Mutants of a minibinder against a PadR domain protein

The target is the transcription regulator PadR N-terminal domain-containing protein from Bacillales.

Target sequence: MTTQSQMLKGILEGCILSLMEHREVYGYEISTLLEDSGLTFVSEGSIYPLLLRMQKDQLIEGTLRPAPGAGGPPRKYYNLTDKGLHVLQQFKEHWGTLKDSVDHILTRGGQ

Starting minibinder: GLLDAFYEEFAKLSDEAKEQFRLYAEDYGISEEQFFVFMYNIYRDLKEGDDFGDDGFDEDPLEEFYEDHFGAAYVDDFKEFFDNAYDIVAAQ

Here is the predicted structure of the unmutated complex.
Amino acid sequence: MTTQSQMLKGILEGCILSLMEHREVYGYEISTLLEDSGLTFVSEGSIYPLLLRMQKDQLIEGTLRPAPGAGGPPRKYYNLTDKGLHVLQQFKEHWGTLKDSVDHILTRGGQ
Amino acid sequence: GLLDAFYEEFAKLSDEAKEQFRLYAEDYGISEEQFFVFMYNIYRDLKEGDDFGDDGFDEDPLEEFYEDHFGAAYVDDFKEFFDNAYDIVAAQ
Repeated sequence: MTTQSQMLKGILEGCILSLMEHREVYGYEISTLLEDSGLTFVSEGSIYPLLLRMQKDQLIEGTLRPAPGAGGPPRKYYNLTDKGLHVLQQFKEHWGTLKDSVDHILTRGGQ
Repeated sequence: GLLDAFYEEFAKLSDEAKEQFRLYAEDYGISEEQFFVFMYNIYRDLKEGDDFGDDGFDEDPLEEFYEDHFGAAYVDDFKEFFDNAYDIVAAQ
């Protein structure tokens, strides 16, 4: 795993949890939603392994449902668990502090 | 290279499995070749096990990958398909 991927992994997890906060999300939508928000540097191939890890950690749960229309393959939809919602709220709190601290250092040299 | 592996292994699929693959590509709104490259990159990352090396879980992430993207009816077909494509690429 590259250093860039390691830096982004926790941030992407929090972003993905936030996409699911108020609705069920179809897995294919996640990469599109992240790109639309400006996260265009994220490899599409890395989103699915991250979703599997989040599912293994019980932050989200996946449900297979029939595709709309004739003969298509099933689609996997994701919802937050209670644990996932808790982690999301912690992420939102920590992100605010981290962002302010990093911005302070990067714009003013930590003064 | 990778697309050569795709064409070689795709030709071996049954007509039903080929149709299923086409329907998935259509659902994604991309060509069959683009869909293969997208799925192969996921397969490679899971097979090489970067984030799953600490195996505290009973489930094989590749098993879930096949069920999620190809459905239970075609798991064996697509296991052989991706395993063979990976071996072809690795031999180059």

All structures and binding effects described here are predictions, and nothing has been measured.

The first mutant, G71S in a binder loop, scores level with the starting design, which remains the template. The glycine only grazes target P74, and serine brushes target G72, P73 and P74 just as lightly, apparently too little to matter.

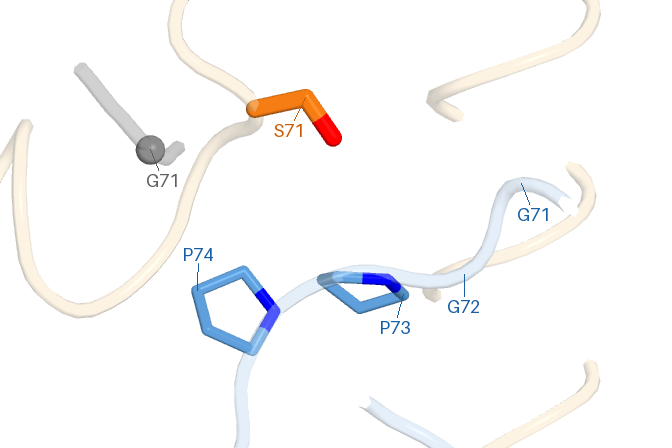
Binder G71S beside target G71, G72, P73 and P74, with the old residue in gray, the new one in orange and the target's residues in blue. Here and below, any dashes link polar atoms that lie close in one sampled model; the description keeps to bonds found in a majority of the models.

With F38I in helix 3, predicted affinity falls. The phenylalanine rests against target E44, whereas the mutant cannot be placed reliably on the target. A shorter, beta-branched side chain may fail to cover the surface that the flat ring reaches.

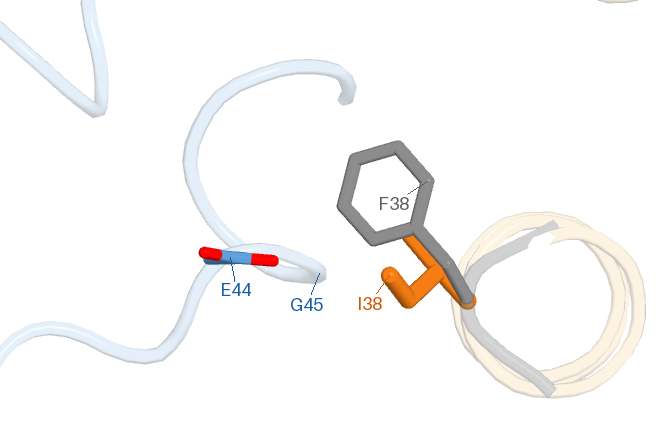
F38I laid onto the template's pose, with target E44 and G45.

Y24M, in helix 2, leaves predicted affinity about where it was, so tyrosine stays. Both side chains lie against target P73, which suggests that the ring and hydroxyl offer no advantage here over a flexible hydrophobic chain.

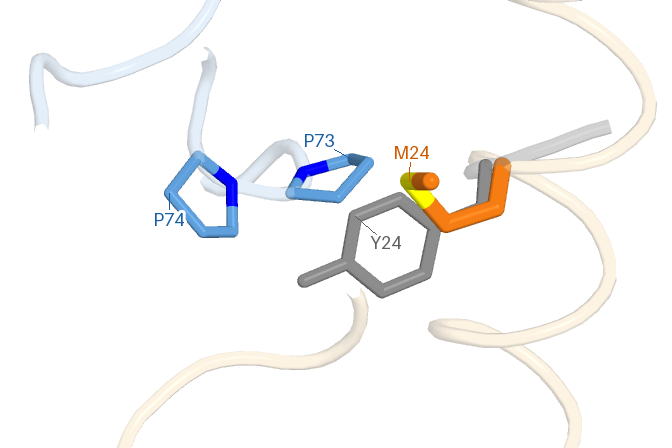
Y24M next to target P73 and P74.

D27E, also in helix 2, ranks worse than the template. The aspartate hydrogen-bonds to target Y26 and forms a salt bridge with target R75. Glutamate keeps the charge but gives no dependable binding pose, so its extra methylene may carry the carboxylate out of position.

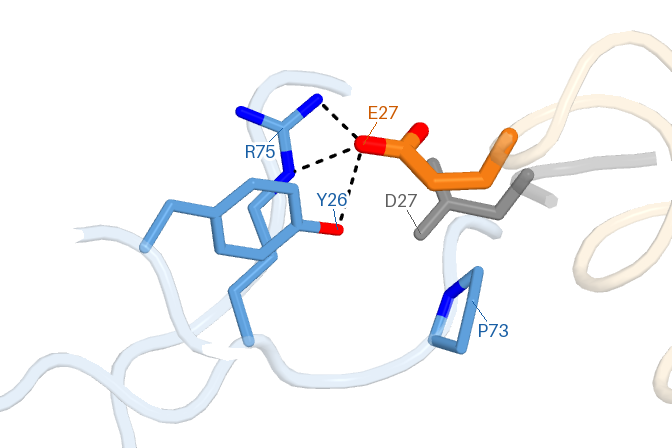
D27E with target Y26, P73 and R75.

At the same position, D27Q scores below the template too, and its placement is uncertain. Glutamine can still hydrogen-bond, but it is longer than aspartate and has no charge to pair with target R75. Together, the two mutants point to a preference for a short acidic side chain.

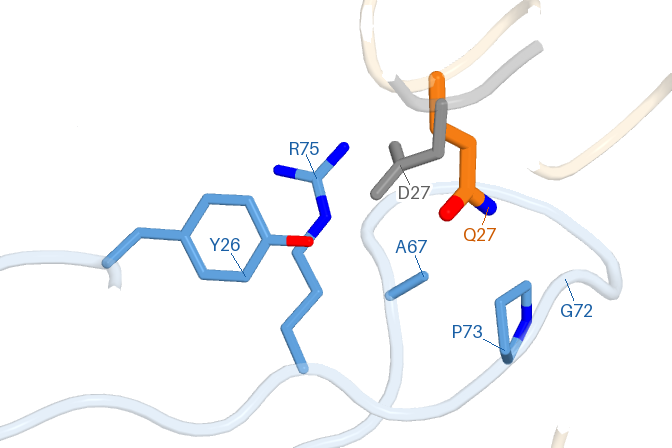
D27Q among target Y26, A67, G72, P73 and R75.

Predicted affinity is lower for I42L in helix 3. Isoleucine sits against target G45 and Y48, and the leucine mutant has no trustworthy pose to compare. The two residues match in size and are both hydrophobic, so the position of the branch probably matters.

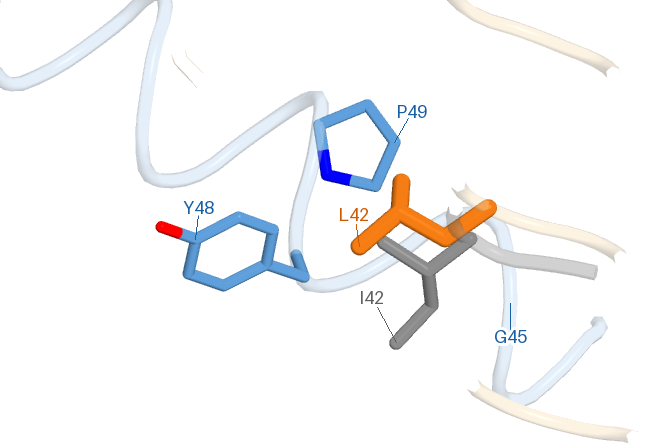
I42L superimposed on the template's pose, with target G45, Y48 and P49.

The loop mutation F52W ranks about even with the template and is not kept. Tryptophan contacts target P49, L52 and R53 just as phenylalanine does, and binder F38 picks up target G45. The larger ring seems to fit without adding much.

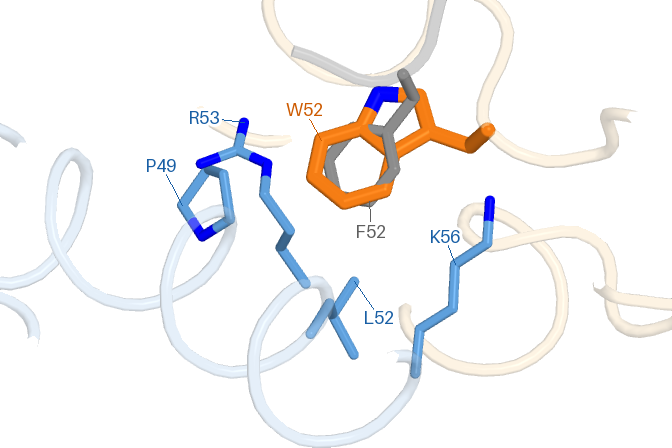
F52W near target P49, L52, R53 and K56.

E64V in helix 4 is inferior by the score. The glutamate lies along target L52, hydrogen-bonds to target Q55 and pairs with target K76. The mutant's pose is uncertain, but valine can supply neither polar interaction, which is a likely reason for the drop.

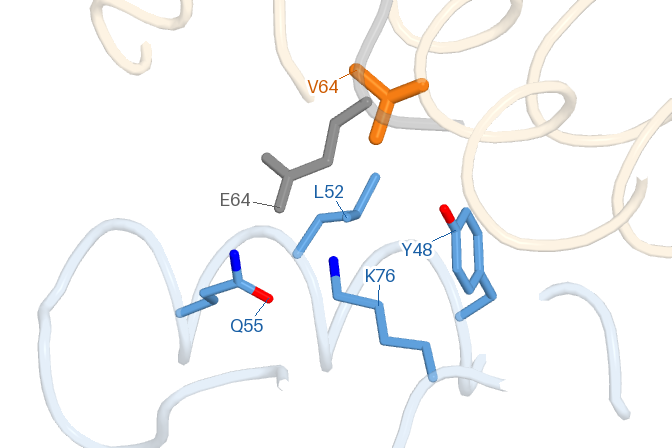
E64V with target Y48, L52, Q55 and K76.

One turn along the helix, D68E ranks worse. Aspartate fits against target Y48 and K76, with a hydrogen bond to the tyrosine and a salt bridge to the lysine. Glutamate yields no convincing complex. As at binder position 27, the same charge on a longer side chain appears to be a poor substitute.

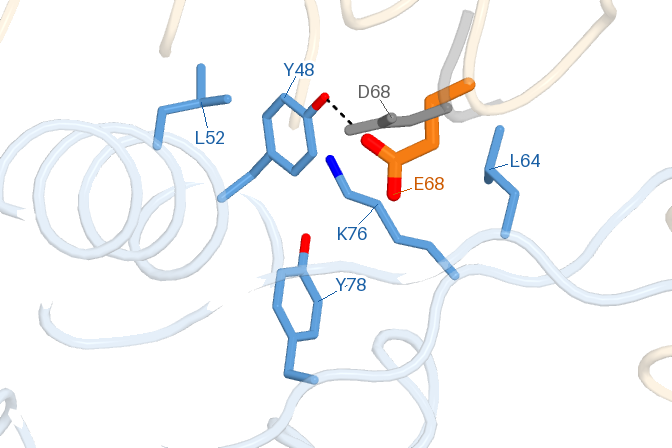
D68E surrounded by target Y48, L52, L64, K76 and Y78.

Next door, H69F makes no real difference to predicted affinity, and the starting design is still the template. Either ring leans on target Y48, so this contact probably depends on a flat surface more than on histidine's nitrogens.

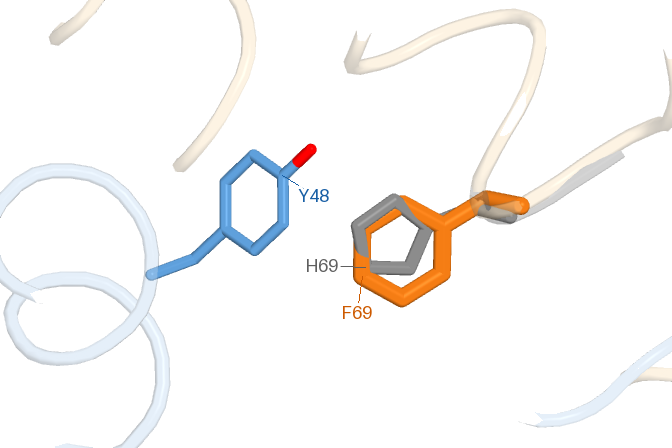
H69F beside target Y48.

With Y24G in helix 2, predicted affinity rises sharply, and this mutant becomes the template. Tyrosine's contact with target P73 dwindles to a light touch, but binder Q20 now meets target G72 and binder D68 reaches target L64. A bulky residue here, whether tyrosine or methionine, may keep the binder from settling against this target loop. Glycine usually destabilizes a helix, but in the prediction the extra room seems to count for more.

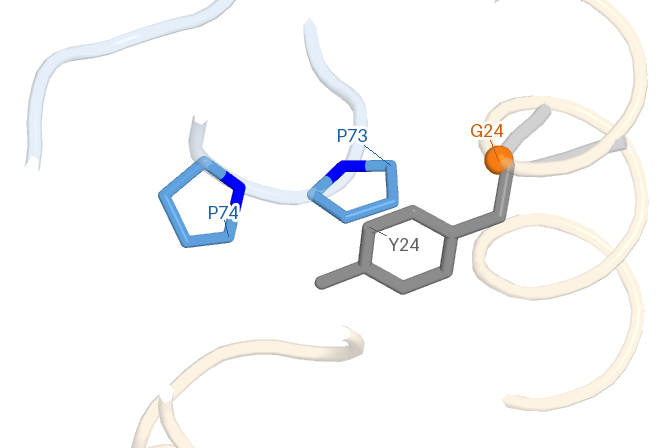
Y24G next to target P73 and P74.

Adding P61D in helix 4 gives a mutant that scores far above the Y24G template, and both mutations are carried forward. Proline only skims target L52, while aspartate lies against target L52 and K56 and forms a salt bridge with that lysine. The preceding binder loop gains as well: F52 contacts target L12, D54 pairs with target R53, and F57 meets target P49. An acid suits this basic stretch of the target, though removing proline's backbone constraint may also contribute.

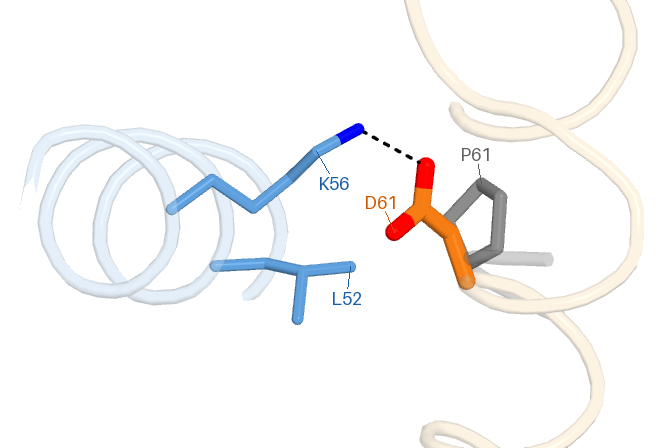
P61D with target L52 and K56.

In that loop, F57V ranks worse than the new template. Phenylalanine covers target P49 and L52, but valine keeps no consistent contact with the target, presumably because it is too short. Binder F52 also loses target L12, and binder E67 loses target L64.

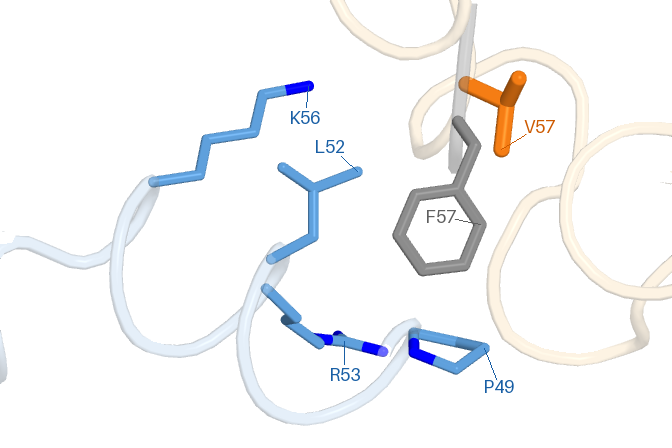
F57V near target P49, L52, R53 and K56.

For F57L, predicted affinity is much lower. In place of the ring's hold on target P49 and L52, leucine makes only glancing contact with target P49 and K56, and binder F52 again loses target L12. Hydrophobicity alone seems insufficient here. The contacts do not explain why leucine costs more than valine.

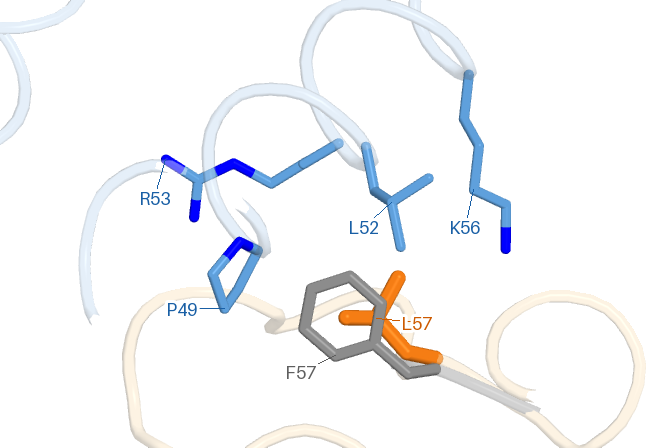
F57L near target P49, L52, R53 and K56.

Y66F in helix 4 roughly ties with the template and is not retained. Neither residue engages the target consistently, which fits a neutral result. The backbone hydrogen bond between binder Y28 and target Y28 disappears, with no evident cost in the ranking.

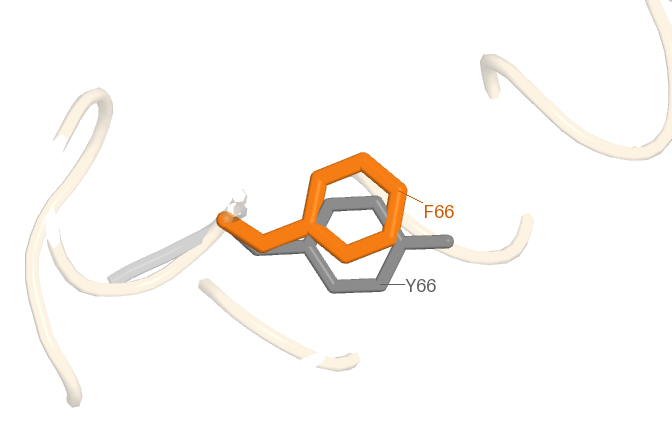
Y66F on the binder, with no target residue close enough to be drawn.

Back in the loop, F57Y scores on a par with the template, so phenylalanine stays. Tyrosine keeps the contact with target P49 and adds a hydrogen bond to its backbone, but no longer rests on target L52. Binder Q20 also loses target P73, and binder D61 loses target L52, so gains and losses may cancel. Set beside valine and leucine, this result suggests that the position needs an aromatic ring.

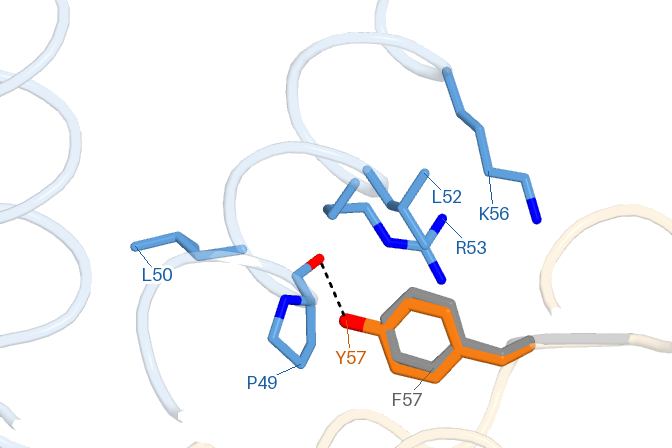
F57Y with target P49, L50, L52, R53 and K56.

The best design of the series carries Y24G and P61D. It ranks far better than the starting design, and its interface is predicted with confidence.

Final sequence: GLLDAFYEEFAKLSDEAKEQFRLGAEDYGISEEQFFVFMYNIYRDLKEGDDFGDDGFDEDDLEEFYEDHFGAAYVDDFKEFFDNAYDIVAAQ

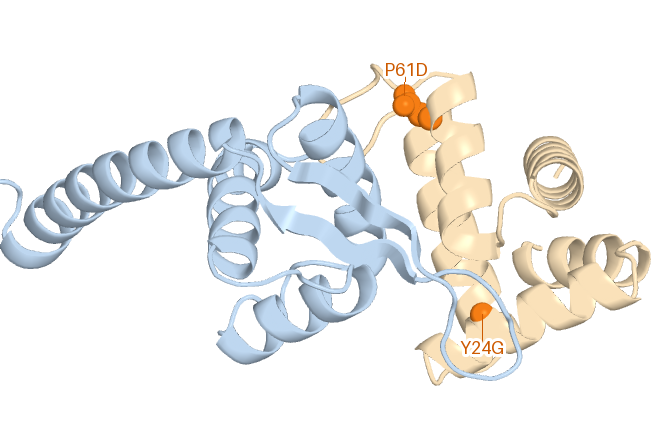
The whole final complex, with the target in pale blue, the binder in pale orange and the Y24G and P61D sites as orange spheres.

Against this target, the predictions favor a binder that covers the helix around target G45, Y48, P49 and L52 with hydrophobic and aromatic side chains, supplied here by binder F38, I42, L46, F57, F65 and H69. Shape appears to matter: phenylalanine is preferred to isoleucine at binder position 38, isoleucine to leucine at 42, and phenylalanine or tyrosine to valine or leucine at 57. Positions 52 and 69 each accept another ring, at least in the starting design.

Around that patch, the predictions favor acids facing the target's basic residues. Binder D27 pairs with target R75, binder D54 with target K9 and R53, binder D61 with target K56, and binder E64 and D68 with target K76. Opposite target P73, glycine is the preferred residue of those tried at binder position 24. The things to avoid in the binder are bulk at 24, proline at 61, longer replacements for the aspartates at 27 and 68, a small nonpolar residue at 64, and aliphatic substitutes for the rings at 38 and 57.